The target is the large ribosomal subunit protein eL31 from Candidatus Aenigmatarchaeota archaeon, possibly one domain of it. It is a small, strongly basic protein that forms part of the ribosome. The binder is a nanobody. Every structure and binding effect described here is computed; the effects are plausible, but nobody has measured them.

Target sequence: MTTKEIVYTIPLRKAKKKERNKRANAAIKIVREFLQRHMKVDKVKIDNKINEFIWERGMHKIPSKVKVKAIKNENIADTTLFED

Starting nanobody: QVQLQESGGGLVQAGGSLRLSCAASGGRYAVVNMAWFRQAPGKAREFAAGIDTDDGSTDYEDSVKGRFTISRDNAKNTMYLQMNSLKPEDTAVYYCAAATEVTPDNRPLRVKYDYWGKGTQVTVSS

A model of the two together, with the target as the first chain:
């Protein structure tokens, strides 16, 4: 598709409320569910750089938010980390 | 860089109508929200109306609700503000604004605009 990418800032605060060993996985779930809702897609392809960012300090010390760029391709959102 | 071009301002008598236009062009990322802000003489710039470019949802400042209608033509990448029942207190410079970042907020259409037009003068005489 030729549409431009959309930039999202996704708060991860609810994942910080989880048990320490579950926080990083909860953060990925928040990202997926946020994008499913806002982009109206069934599937979200979460790029490895997004995983690396969230897990950078281990599963216990997740960031408070993540900034991503995403594009809708049919019923799938293709995402990557916003690094600008 | 997103560039914004306003048009449609002018002088109109109270009770009259004007239609403002704002054409958006350029930029690397999608424009996700657009809005009109206005600045009356001696006052701070304030939100008037905003629109989500995807689902078309709108937000209005209370003093213009029911009189102003914001709309967008996605094919032309152009936003409009239909201003009816104009009052002298609507006199202001009207600015087009655009955002390329979605951030959660209670009133997301009112905040975090990175791109601004030069403004168009609207003057409502008694």
């Amino acid at each position: 598709m030729t549409t431009k990418e959309i930039v999202y800032t996704i708060p991860l605060r609810k994942a910080k409320k989880k048990e320490r060993n579950k926080r990083a996985n909860a953060a990925i779930k928040i990202v997926r569910e946020f994008l499913q809702r806002h982009m109206k897609v069934d599937k979200v392809k979460i790029d490895n750089k997004i995983n690396e960012f969230i897990w950078e300090r281990g599963m216990h010390k997740i960031p408070s938010k993540v900034k991503v760029k995403a594009i809708k391709n049919e019923n799938i959102a293709d995402t990557t980390l916003f690094e600008d | 860089q997103v560039q914004l071009q306003e048009s449609g301002g002018g002088l109109v008598q109270a009770g009259g109508s004007l239609r403002l236009s704002c054409a958006a062009s350029g930029g690397r990322y999608a424009v996700v929200n657009m809005a009109w802000f206005r600045q009356a003489p001696g006052k701070a710039r304030e939100f008037a109306a905003g629109i989500d470019t995807d689902d078309g949802s709108t937000d209005y400042e209370d003093s213009v609700k029911g009189r102003f209608t914001i709309s967008r033509d996605n094919a032309k990448n152009t936003m409009y503000l239909q201003m009816n029942s104009l009052k002298p207190e609507d006199t202001a410079v009207y600015y087009c604004a655009a955002a390329t970042e979605v951030t959660p907020d209670n009133r997301p259409l009112r905040v975090k605009y990175d791109y601004w037009g030069k403004g168009t003068q609207v003057t409502v005489s008694s």

Numbering simply counts along each chain, not by an antibody scheme. The site centers on a target strand, I6 to P11, flanked by K67 and K69 on a neighboring strand, F34 and H38 on a helix, and K4, E5 and F82 in loops. It mixes greasy patches with positive charge. The starting binder reaches it with CDR1 and CDR3, and this is the first baseline. All edits are to the binder.

What do G26R, T100F and E101D do together? In CDR1, G26 makes a backbone hydrogen bond to target K4. In CDR3, T100 only grazes target V7, while E101 lies against V7 and K67, hydrogen-bonds to T9 and forms a salt bridge with K67.

Prediction: the trio is deleterious, and the baseline stays. The model no longer places the binder reliably, so new contacts can't be read. Aspartate keeps the charge of E101 but is shorter, which may weaken its reach to K67; the other two edits could matter as much.

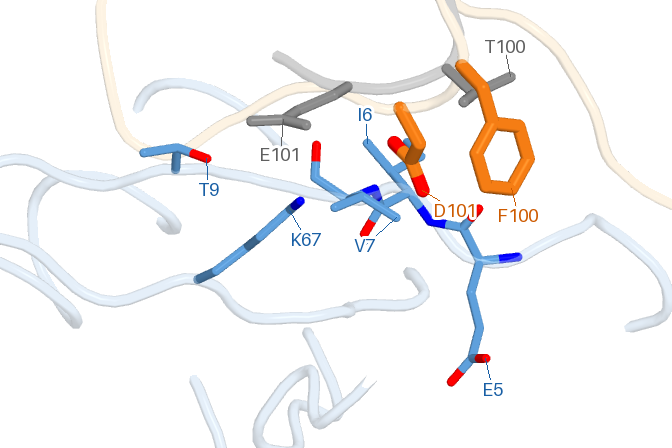
E101D and T100F, with the old side chains in gray, the new ones in orange and target residues including V7, T9 and K67 in blue. Here and below, any dashes link polar atoms that lie close in one sampled model; the text counts only contacts that most of the models share.

Next, G27D, Y29Q and T103I. G27 makes a backbone hydrogen bond to target K4. Y29 rests on target E5, V7 and F82 and hydrogen-bonds to D84. T103 brushes T9. Can this set replace them?

Prediction: strongly deleterious, so the edits are dropped. No trustworthy placement remains. Glutamine lacks the aromatic ring that covers V7 and F82, a likely part of the loss, though the three edits can't be separated.

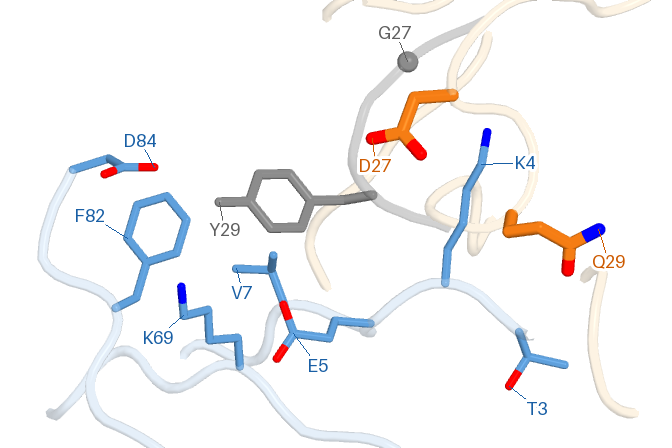
Y29Q and G27D near target K4, V7, F82 and D84.

How much does one methyl group matter? A30G removes it from CDR1, where A30 sits against target K4 and pairs backbone to backbone with E5.

Prediction: affinity decreases greatly, and the baseline holds. The binding arrangement becomes uncertain. Glycine gives up the small contact with K4 and makes the loop more flexible, which may be why.

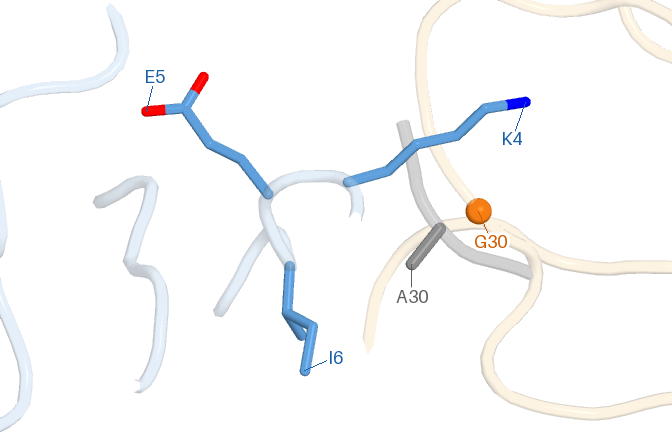
A30G beside target K4, E5 and I6.

What if Y29N, A30Q and V102F arrive at once? Y29 and A30 have the contacts already described. V102, in CDR3, pairs through its backbone with target V7 and T9, and its side chain lies on Y8.

Prediction: a large drop in affinity, with nothing carried forward. Again the model can't settle on a pose. All three edits change side-chain size at contact positions, so a poorer fit is a fair inference, but none can be singled out.

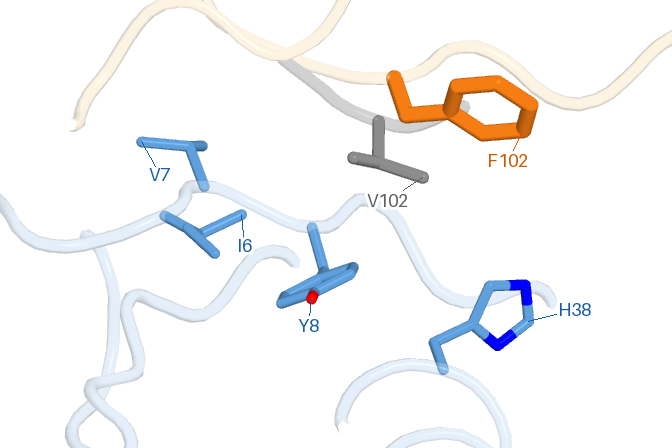
V102F near target I6, V7, Y8 and H38.

Would more grease help? D54L and D55I change CDR2, where D54 lightly touches target H38 and K40 and D55 just reaches K40. P104I changes CDR3, where P104 sits against P11 and F34.

Prediction: the combination is highly deleterious, and the baseline is unchanged. The complex has no dependable pose. Two negative charges near basic residues are gone, which may contribute, alongside whatever P104I does.

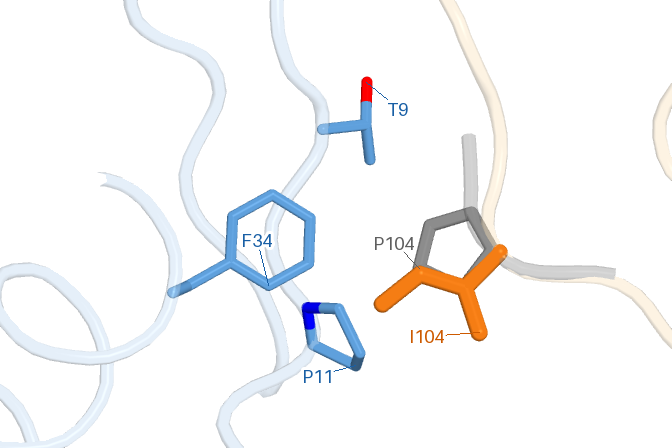
P104I near target T9, P11 and F34.

This round joins Y29F, D54I and P104D. Phenylalanine keeps the ring of Y29 but not the hydroxyl; D54 has its light touch on target H38 and K40; P104 covers P11 and F34. Is the ring enough?

Prediction: affinity falls sharply, and the edits are discarded. No pose is reliable here either. The lost hydroxyl can no longer hydrogen-bond to D84, one possible cause among three changes.

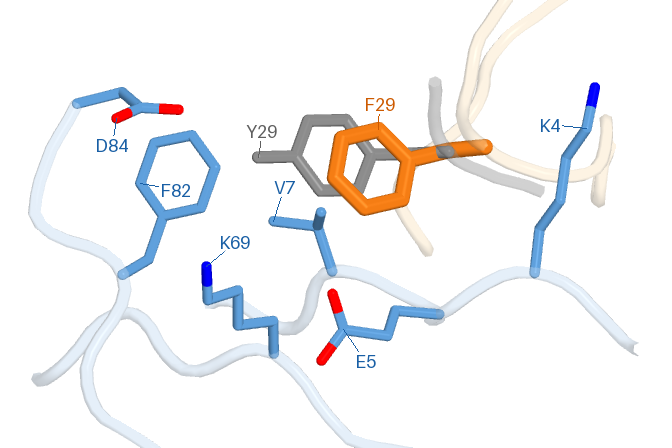
Y29F near target E5, V7, F82 and D84.

Can CDR1 take G27P and R28S, with T100L added in CDR3? G27 holds target K4 through its backbone, R28 lightly meets K4 and D84, and T100 skims V7.

Prediction: this is far worse than the baseline, which remains in place. The modelled interface is no longer well defined. Proline stiffens the chain where G27 makes its backbone bond, a plausible but unisolated problem.

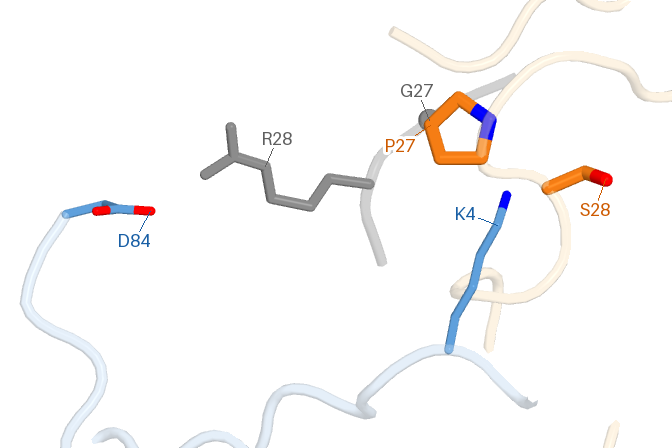
G27P and R28S near target K4 and D84.

G27I tests that glycine alone. Its contact with target K4 comes from the backbone, which isoleucine also has. Does the added side chain matter?

Prediction: strongly deleterious, and G27 stays. Confidence in the pose is lost. Bulk at this spot probably crowds the loop near K4, an explanation that also suits the aspartate and proline tried here in company.

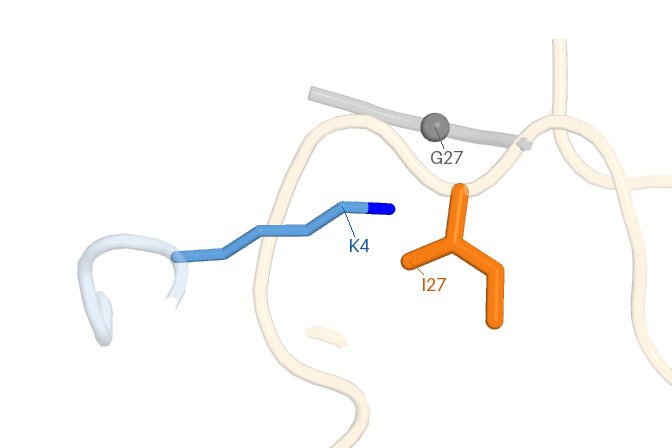
G27I beside target K4.

N33I swaps a polar CDR1 residue for a greasy one. N33 has no lasting contact with the target. Does it matter anyway?

Prediction: affinity decreases, though less drastically than in the round before, and the edit is not kept. The pose turns uncertain, and the contacts offer no explanation.

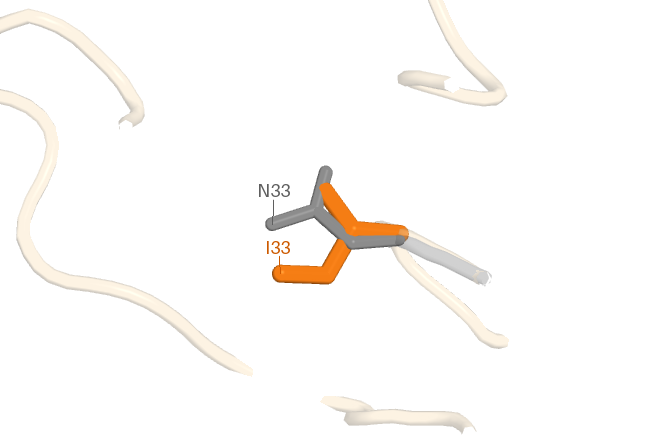
N33I, with no target residue close enough to be drawn.

Y29N now comes by itself. Y29 lies over target E5, V7 and F82 and hydrogen-bonds to D84. Can a small polar side chain stand in?

Prediction: it can't; the edit is highly deleterious and the tyrosine remains. The model finds no dependable placement. Asparagine is too small to cover V7 and F82 as the ring does, the likeliest reason.

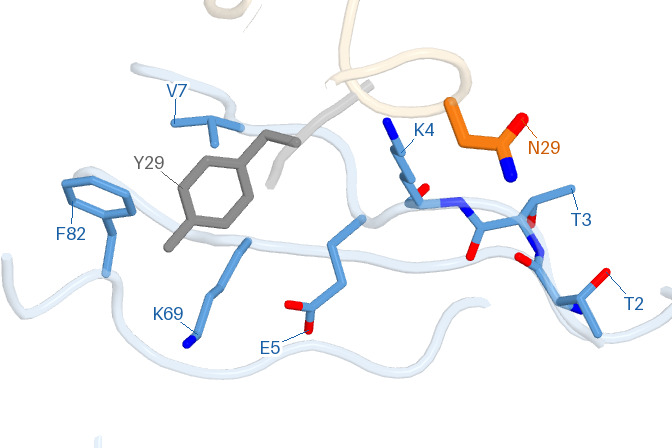
Y29N near target K4, E5, V7, K69 and F82.

V31I, A99R and P104D form the next set. V31 and A99 have no steady contact with the target, while P104 sits against P11 and F34. What does the trio do?

Prediction: beneficial, and all three edits enter the baseline. D104 makes only a light touch on target H38, but neighboring D105 gains a salt bridge with R37 and a hydrogen bond to H38, while E101 no longer rests on K67. Extra negative charge beside basic residues may help. No edit earns sole credit, and P104D also belonged to a far worse set earlier.

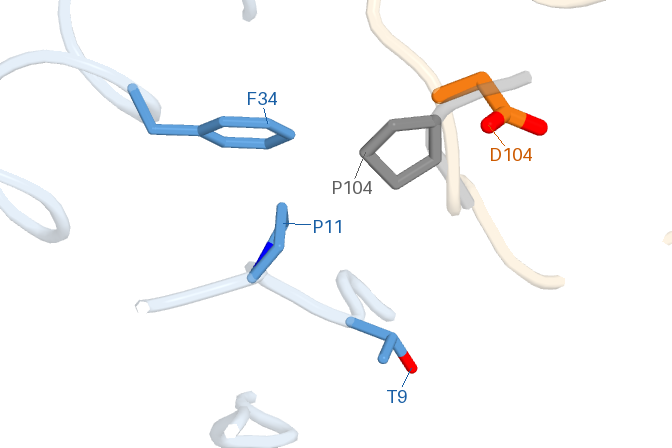
P104D near target T9, P11 and F34.

A30G returns on the new baseline. A30 still touches target K4 and pairs with E5 through the backbone. Is the outcome the same as before?

Prediction: this time the edit is neutral, so A30 stays. G30 keeps the backbone pairing with E5. V32 gains contact with I6 and R107 with H38, while Y29 leaves K69. These exchanges may balance out, and the cost of losing the methyl seems to depend on the rest of the binder.

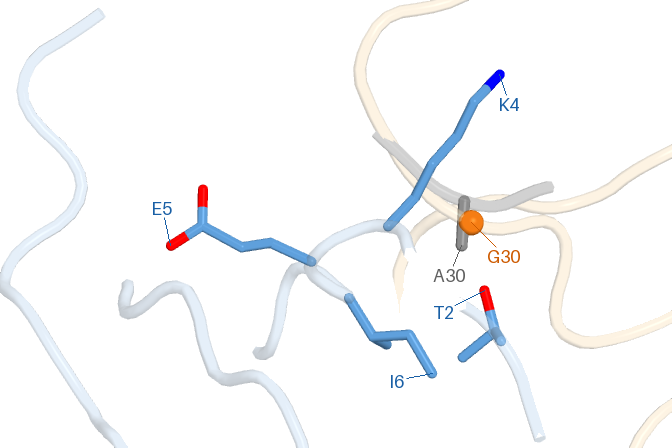
A30G near target K4, E5 and I6.

How does the new baseline take Y29R, T103L and D104A? Y29 now covers target E5, V7, K69 and F82; T103 brushes T9 and D104 brushes H38.

Prediction: affinity decreases steeply, and the set is rejected. The pose is lost. Arginine brings positive charge close to K4 and K69, so repulsion is a reasonable suspect, though not an isolated one.

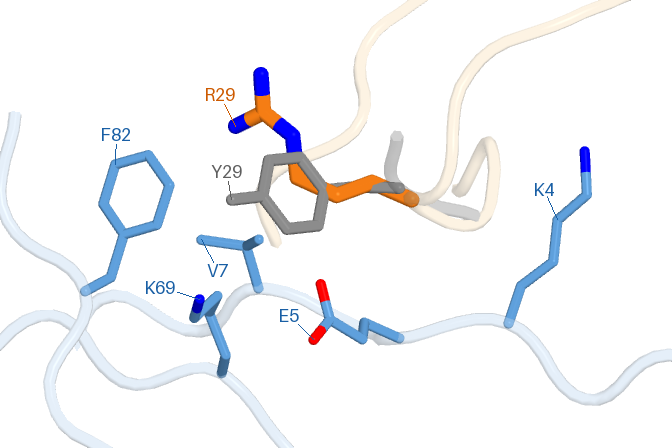
Y29R near target K4, E5, V7, K69 and F82.

G56D, T100V and T103D follow. G56, in CDR2, has no steady target contact; T100 and T103 make slight ones with V7 and T9. Are these quiet positions free to change?

Prediction: not as a set, which is strongly deleterious and leaves the baseline alone. The pose is unreliable, and such slight contacts don't show why.

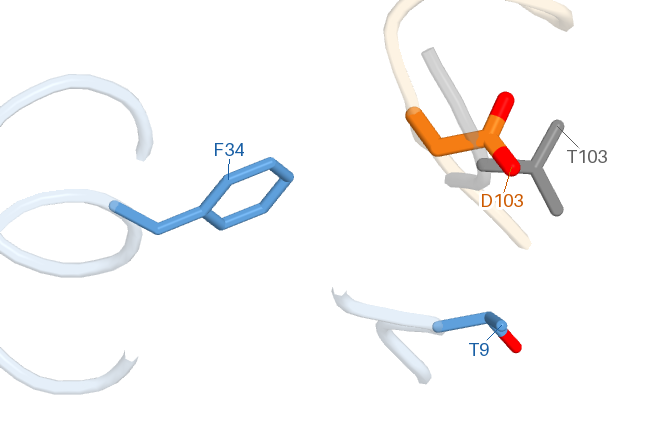
T103D near target T9 and F34.

L109R replaces a greasy CDR3 residue with a charged one. L109 has no lasting contact with the target. Can an edit there change binding?

Prediction: very beneficial, and L109R joins the baseline. R109 doesn't touch the target either. D104 now rests on P11, but E101 leaves V7, and D105 loses its bonds to R37 and H38. The contacts don't account for so large a gain.

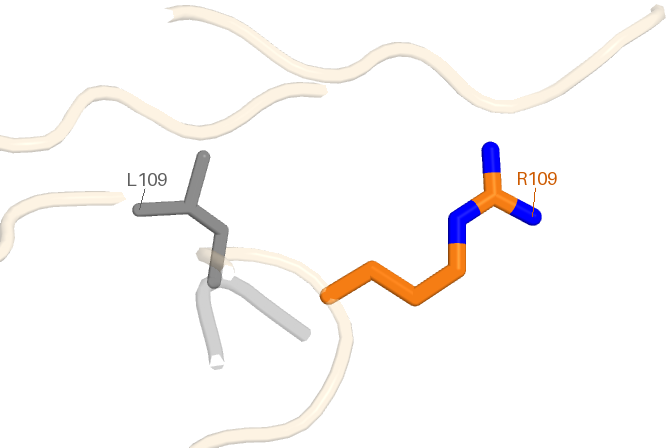
L109R, with the old binder laid onto the new pose and no target residue close enough to be drawn.

Finally, N33I is tried again on the improved baseline. N33 still has no steady target contact. Does the new setting change the answer?

Prediction: neutral, so N33 stays. I33 makes no target contact, and E101 loses its salt bridge with K67. Why that loss costs nothing overall is unclear.

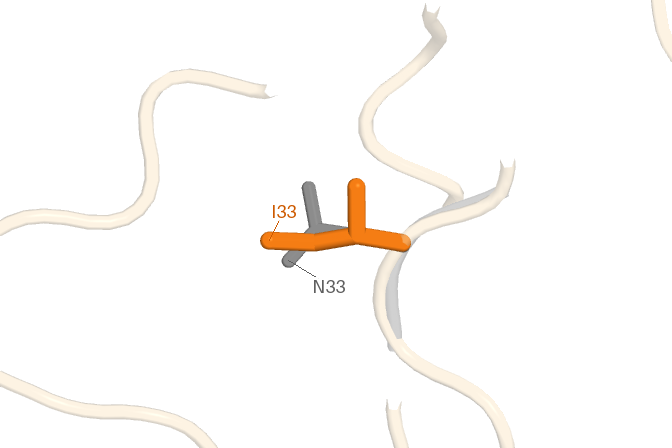
N33I, with no target residue close enough to be drawn.

The best design is therefore the start plus V31I, A99R, P104D and L109R. It is predicted to bind far better than the start, with moderate confidence in its interface.

Final nanobody: QVQLQESGGGLVQAGGSLRLSCAASGGRYAIVNMAWFRQAPGKAREFAAGIDTDDGSTDYEDSVKGRFTISRDNAKNTMYLQMNSLKPEDTAVYYCAARTEVTDDNRPRRVKYDYWGKGTQVTVSS

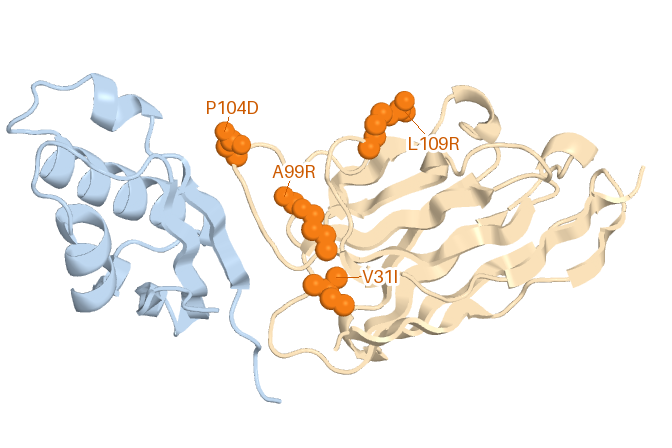
The whole final complex, with the target pale blue, the binder pale orange and the changed side chains as orange spheres.

What does this target want from a binder? The predictions favor a CDR1 that keeps G27 free of a side chain, since every replacement fared far worse, including isoleucine alone. G26 also bonds to K4 through its backbone, but its only edit came in a group. At Y29, keep the tyrosine over V7 and F82: asparagine alone fails badly, and phenylalanine, glutamine and arginine fail in company. Position 30 should stay small; glycine is costly in one background and harmless in another.

In CDR3, V102 pairs with the target strand through its backbone and suits a modest greasy side chain, though phenylalanine was tried only in a group. An acid at E101 suits K67, with glutamate the safer length on thin evidence. Aspartate at 104 sits in the best design, but its record is mixed. Arginine at 109 has the clearest predicted benefit, without a contact to explain it. Avoid bulk at G27, lost aromatic cover at Y29, and the assumption that residues far from the target don't matter.